Student: The target is ribosome modulation factor from Azohydromonas: MTKEARTAWVEGFAAGELDKYGCPYRPGTVEAKAWEAGWGQGRLKRSGKPCRDRPLPSEVDEPPAEA

The starting nanobody, numbered sequentially, is: EVQLVESGGGLVQPGGSLRLSCAASDYTSSIILEGWYRQAPGKGREFVAAITNRGTTFYADSVKGRFTISRDNSKNTVYLQMNSLRAEDTAVYYCAAWEVGRPVYAYWGQGTQVTVSS

Predicted complex (target, then binder):
Amino acid sequence: MTKEARTAWVEGFAAGELDKYGCPYRPGTVEAKAWEAGWGQGRLKRSGKPCRDRPLPSEVDEPPAEA
Amino acid sequence: EVQLVESGGGLVQPGGSLRLSCAASDYTSSIILEGWYRQAPGKGREFVAAITNRGTTFYADSVKGRFTISRDNSKNTVYLQMNSLRAEDTAVYYCAAWEVGRPVYAYWGQGTQVTVSS
Repeated sequence: MTKEARTAWVEGFAAGELDKYGCPYRPGTVEAKAWEAGWGQGRLKRSGKPCRDRPLPSEVDEPPAEA
Repeated sequence: EVQLVESGGGLVQPGGSLRLSCAASDYTSSIILEGWYRQAPGKGREFVAAITNRGTTFYADSVKGRFTISRDNSKNTVYLQMNSLRAEDTAVYYCAAWEVGRPVYAYWGQGTQVTVSS
């Protein structure tokens, strides 16, 4: 888990808690993926549903090299 | 424009405690997240703790159970209570704040030195 991706996840969580969508990262980046995952968890928190207090490894890790 | 000012750093013995403060000069409702990062000499900046606009808190595994982040909305101030300090906690601690949709405009304080040493 990279430091930048964890931060992006927490940023997304905070935005989701407020129902404010606005991913600031370029599509396809690890940061964008992490932000989107965090946003979903923040939405759950906003709705009073169970949510995680940390990202899953897959949400913040760089995708494996496919080639 | 938000300006962040850290205070409360210093020299402390292992096992000791410090409370860091981060005062915001022009807090706005667009701030969605505030937090603390730290940077030891020769190392990268490391996430420590964060608190959302709604009060949800997050901690790095290395500090969980020892550090507590909190906010006093009447003072627009975020605190980091650091207990059970260890030598590896020695670093410059930075306060940061993020607005929705503006990662390039994240606000950072000047940093405050925390030194844990016998």

All structures and binding effects here come from computation rather than measurement.

What do the binder mutations T52N, T56L and F58Y do?

Tutor: In CDR2, T52 and T56 hydrogen-bond to target E17, while F58 rests against target W9, V10, F13 and D53. The combination is predicted to be very harmful, leaving no reliable pose. Disrupted bonding to E17 may contribute, but no single mutation can be blamed.

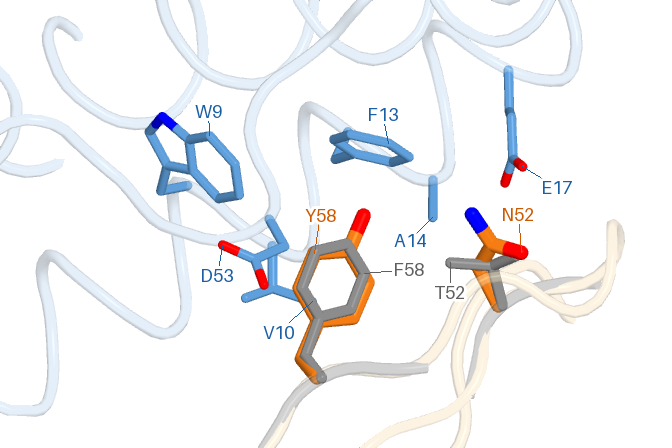
F58Y and T52N overlaid on the template pose near target F13 and E17, with old side chains gray, new ones orange and target residues blue. Dashes in these pictures mark polar contacts in a single prediction; a bond that most other predictions lack is treated as absent in the text.

Student: What about S29I in CDR1?

Tutor: S29 only grazes target K20. Isoleucine is predicted to be very harmful, and the binder's placement becomes uncertain. That faint contact doesn't explain why.

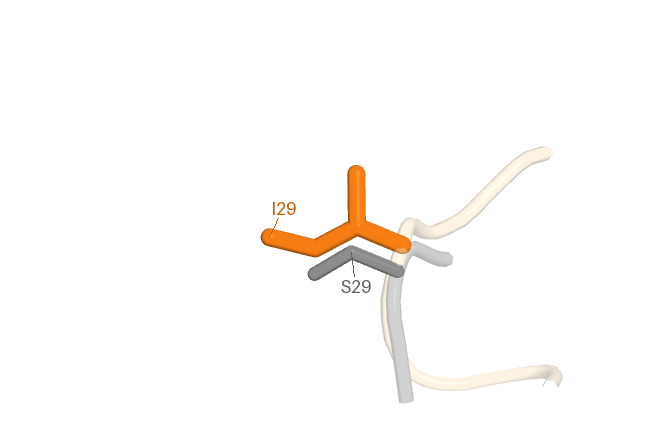
S29I overlaid on the template pose, with no target residue close enough to draw.

Student: And L33F, N53I and P103S together?

Tutor: L33 sits against target V10, E11 and A14, N53 touches target L18, and P103 brushes target P24. This variant is predicted to be harmful. F33 and I53 keep those partners, but S103 has none, the pose shifts, and binder I32 loses target A15. The bulkier F33 may nudge the binder off its seat.

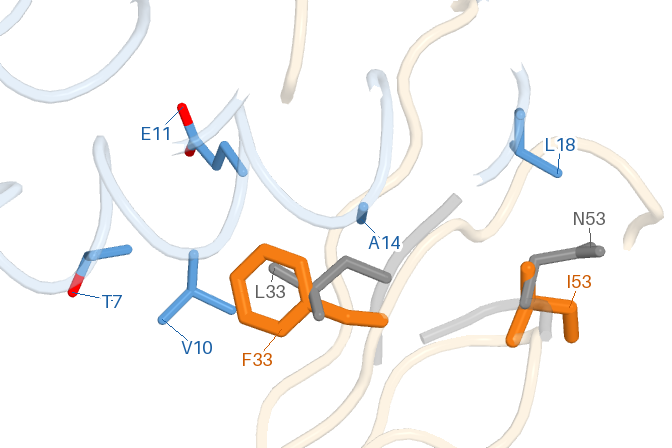
L33F and N53I beside target V10, E11, A14 and L18.

Student: How does W98H fare?

Tutor: In CDR3, W98 touches target T7 and E11 and hydrogen-bonds to the latter. Histidine is predicted to be harmful. It keeps the bond but misses T7, suggesting that the larger ring offers something beyond hydrogen bonding.

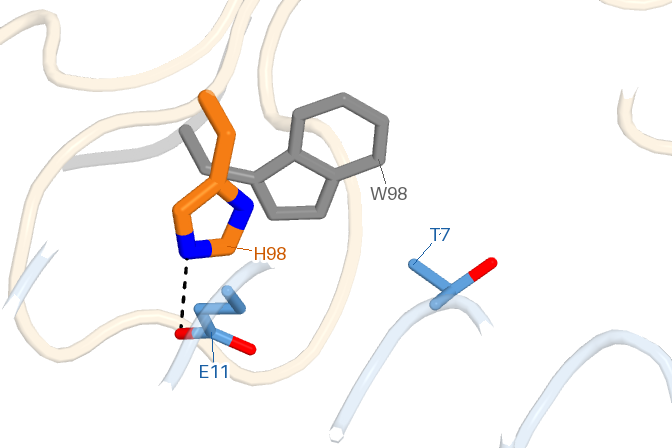
W98H with target T7 and E11.

Student: Suppose the mutations are S29Y, T52E and N53Y?

Tutor: S29 skims target K20, T52 meets target A14 and E17, and N53 touches target L18. The set is predicted to be severely harmful, with no dependable pose. Glutamate could repel E17, though the tyrosines may also matter.

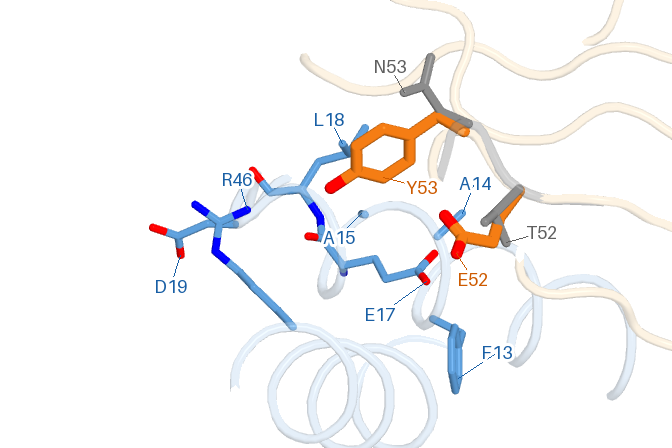
T52E and N53Y overlaid on the template pose near target A14, E17 and L18.

Student: What happens with I32E?

Tutor: I32 covers A14, A15 and L18 on a target helix. The mutation is predicted to be harmful, and the pose is uncertain. This nonpolar patch probably cannot compensate a charged group for the water it sheds.

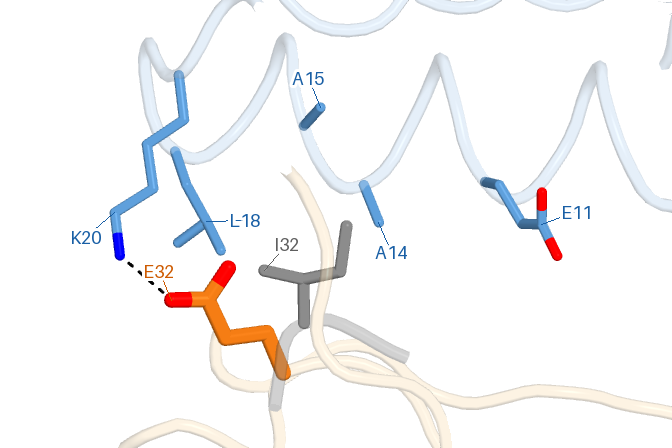
I32E beside target A14, A15 and L18.

Student: And V100F?

Tutor: V100, in CDR3, touches only target K20. Phenylalanine is predicted to be helpful, so this variant replaces the starting design as the template. The ring keeps K20 and adds target A15, Y21 and G22, apparently filling space between helix and loop that valine cannot reach.

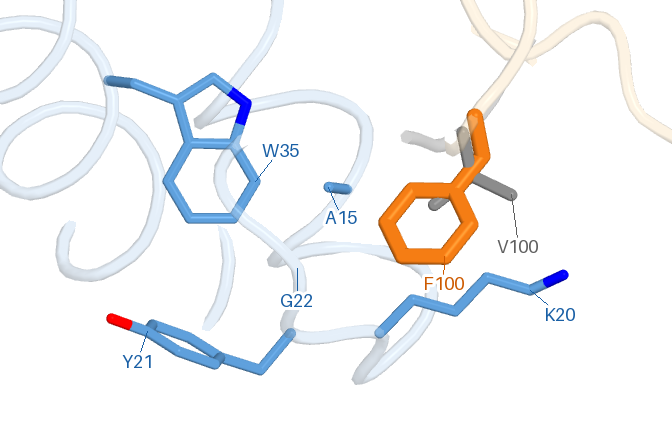
V100F among target A15, K20, Y21 and G22.

Student: What do N53I, T56Y and F58N do?

Tutor: N53 touches target L18, T56 bonds to target E17, and F58 covers the patch around target F13. Together they are predicted to be very harmful, and no trustworthy pose emerges. Plausibly, tyrosine crowds position 56 while asparagine gives up aromatic packing.

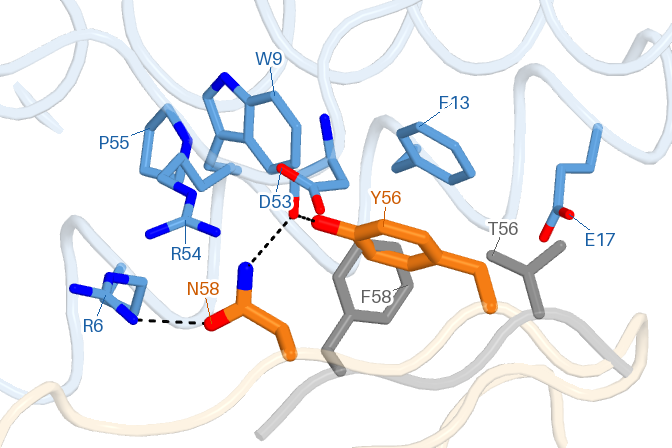
F58N and T56Y near target W9, F13, E17 and D53.

Student: How about F100L?

Tutor: F100 spans target A15, K20, Y21 and G22. Leucine is predicted to be harmful. It retains only K20, and binder F47 loses target R6. As with valine, being hydrophobic seems insufficient without the ring's reach.

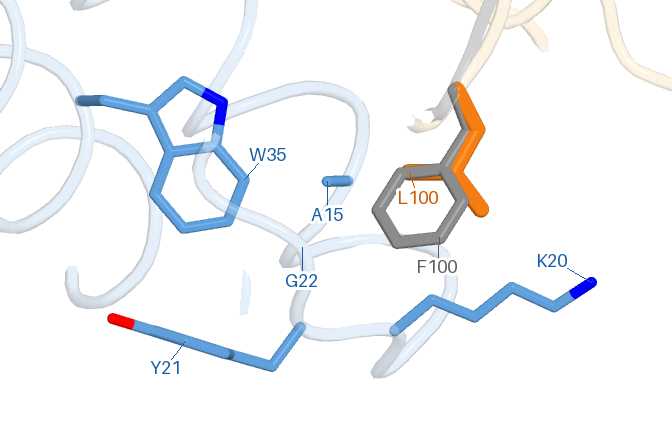
F100L with target A15, K20, Y21 and G22.

Student: What follows from T52S, V104G and Y105P?

Tutor: T52 meets target A14 and E17, V104 leans on target Y25, and Y105 has no lasting contact. The trio is predicted to be helpful and joins F100 in the template. S52 keeps both partners, while the G104 backbone hydrogen-bonds to target E11 and Y25. Binder T56 gains a bond to target K45, and binder P103 settles against target P24. Meanwhile, binder F47 trades target R6 for T7, and binder Y37 and F58 lose target T7 and D53, respectively. Glycine may let CDR3 approach more closely, but its effect isn't isolated.

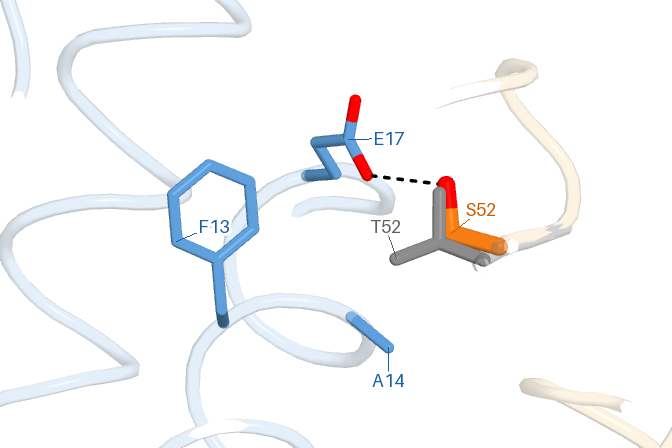
T52S beside target F13, A14 and E17.

Student: And binder R54K, T56E and W98Y?

Tutor: Binder R54 bonds to the backbone of target E17, T56 to target E17 and K45, and W98 to target E11. This variant is predicted to be harmful. Those hydrogen bonds vanish, as does binder K64's salt bridge to target D53. E56 forms a salt bridge with K45, but the nearby negative charges of E17 and D53 probably offset it.

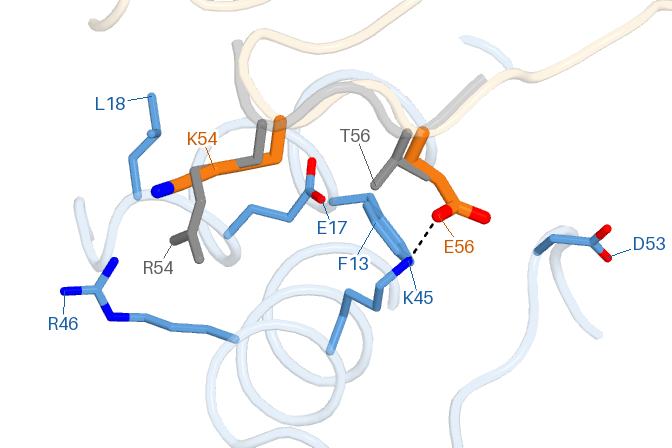
T56E and R54K near target E17, K45, R46 and D53.

Student: What about R54Y, F58L and P103K?

Tutor: Binder R54 lies along target E17 and L18, F58 against target W9, V10 and F13, and P103 against target P24 and Y25. The predicted effect is very harmful. K103 keeps its partners, but Y54 lacks the backbone bond, and L58 loses W9 while gaining target D53. Binder N53 also leaves L18. These losses may outweigh new contacts elsewhere.

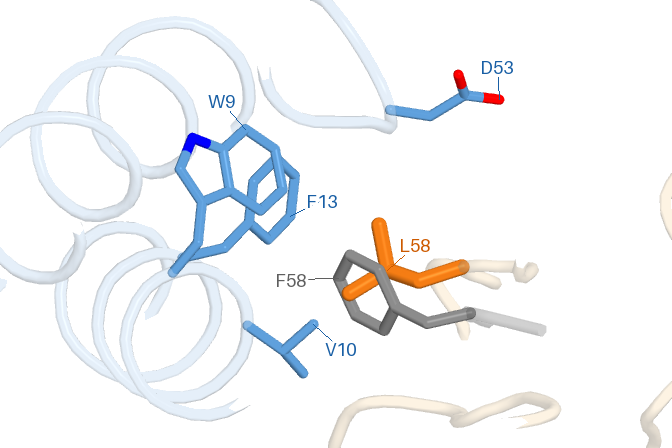
F58L with target W9, V10, F13 and D53.

Student: How do R54H, T56V and G104T turn out?

Tutor: All three original residues make hydrogen bonds: binder R54 to target E17, T56 to target E17 and K45, and G104 to target E11 and Y25. Replacing them is predicted to be highly harmful. H54 still bonds to E17 but loses target L18, V56 merely touches target F13 and K45, and T104 makes no stable contact. The thinner hydrogen-bond network is a likely cause.

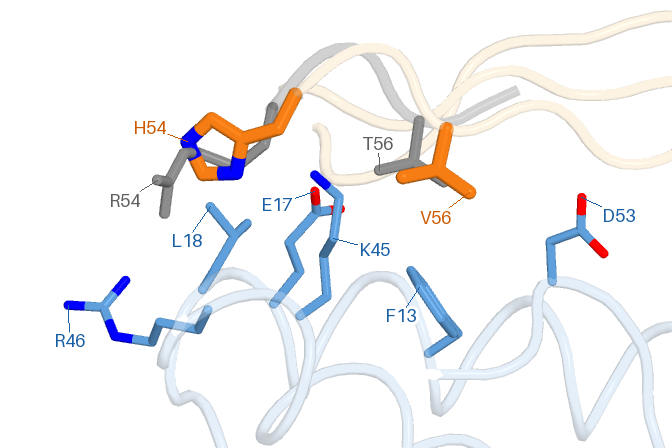
T56V and R54H beside target F13, E17, L18 and K45.

Student: What does L33P do?

Tutor: L33 now rests on target V10 and A14. Proline is predicted to be very harmful, leaving the pose unresolved. It may both remove packing and distort the binder's backbone.

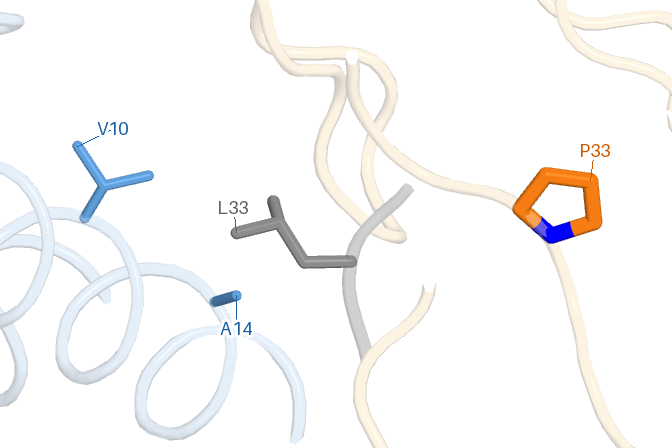
L33P overlaid on the template pose near target V10 and A14.

Student: And L33V, T56I and G101P?

Tutor: L33 covers target V10 and A14, T56 bonds to target E17 and K45, and G101 just brushes target P24. Predictions rate this variant very harmful, with no reliable placement. Valine's shorter reach, isoleucine's lack of a hydroxyl or a stiffened CDR3 could each contribute.

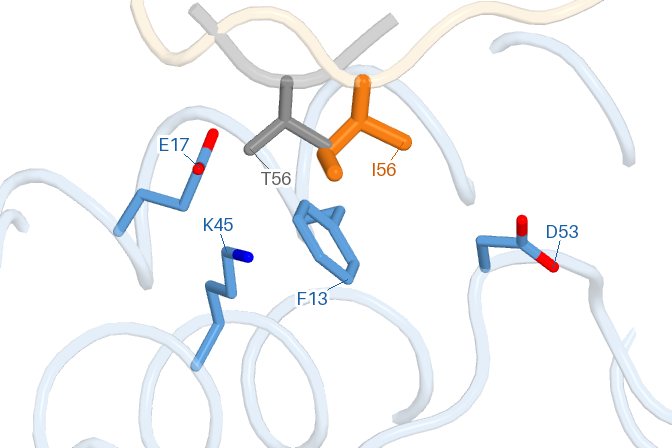
T56I with target F13, E17, K45 and D53.

Student: What about F58Y alone?

Tutor: F58 nestles against target W9, V10 and F13. Adding just a hydroxyl is predicted to be very harmful, and no convincing pose remains. This nonpolar patch may have neither room nor a bonding partner for it, which could also help explain the first variant.

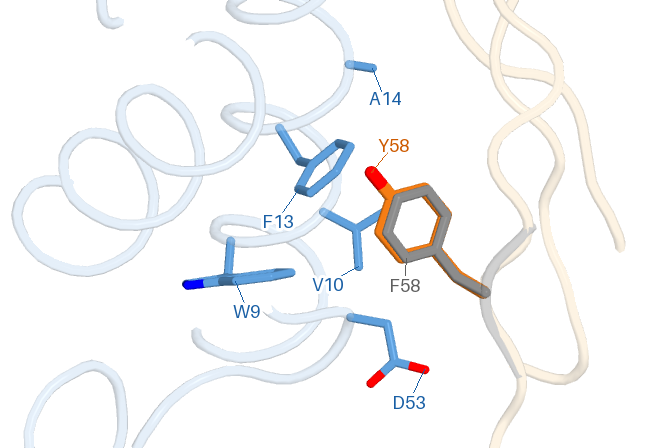
F58Y overlaid on the template pose near target W9, V10 and F13.

Student: And N53Y alone?

Tutor: N53 touches target L18. Tyrosine is predicted to be severely harmful. The pose shifts, Y53 finds no lasting partner, binder T56 loses its bond to target K45, and binder D61 loses its salt bridge to target R54. The ring is probably too bulky for the original arrangement.

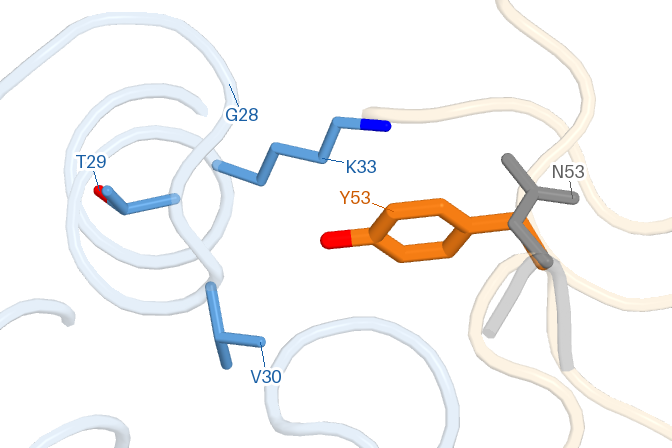
N53Y with the template binder overlaid on the new pose, near target G28, T29, V30 and K33.

Student: What happens with L33N, N53W and F58Y?

Tutor: L33, N53 and F58 contact the target helix around A14, L18 and F13, respectively. The combination is predicted to be very harmful, without a dependable pose. F58Y might suffice, given its result alone, though a polar residue at 33 and bulk at 53 may add trouble.

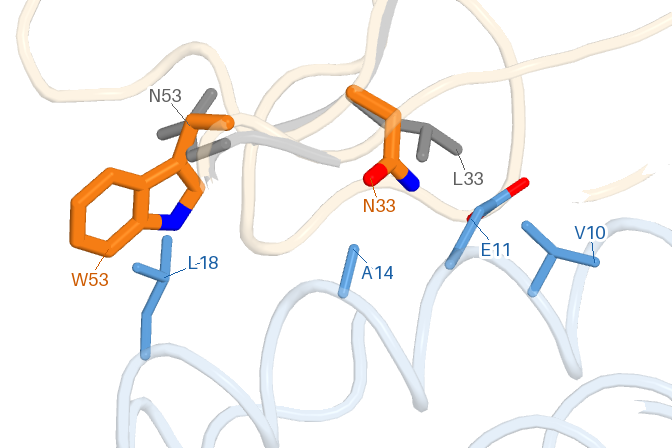
N53W and L33N overlaid on the template pose near target V10, E11, A14 and L18.

Student: Which design comes out best overall?

Tutor: The template carrying T52S, V100F, V104G and Y105P is predicted to bind far better than the start, with moderate confidence in its interface. Its sequence is: EVQLVESGGGLVQPGGSLRLSCAASDYTSSIILEGWYRQAPGKGREFVAAISNRGTTFYADSVKGRFTISRDNSKNTVYLQMNSLRAEDTAVYYCAAWEFGRPGPAYWGQGTQVTVSS

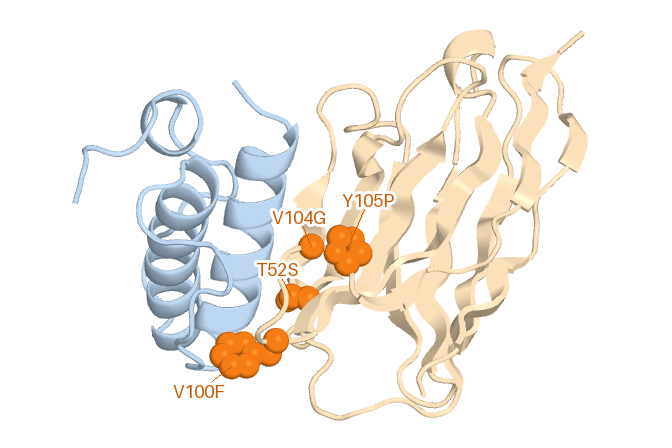
The whole final complex, with the target pale blue, the binder pale orange and side chains that differ from the start as orange spheres.

Student: So what does this target want from a binder?

Tutor: The predictions favor nonpolar cover along the target helix from W9 to L18, supplied by binder I32, L33 and F58, plus a phenylalanine at binder position 100 reaching the adjoining loop.

Around that core, they favor hydrogen bonds to the target's glutamates. Target E17 pairs with small hydroxyl side chains at binder positions 52 and 56, and its backbone with binder R54. Target E11 pairs with binder W98 and the backbone of G104, a glycine whose apparent benefit is seen only alongside S52 and P105.

They disfavor negative charge at binder position 32, proline at 33, a bulky ring at 53, tyrosine at 58, smaller side chains at 98 or 100 and, for unclear reasons, isoleucine at 29. Keeping T56 also looks prudent, although its replacements all come with other mutations.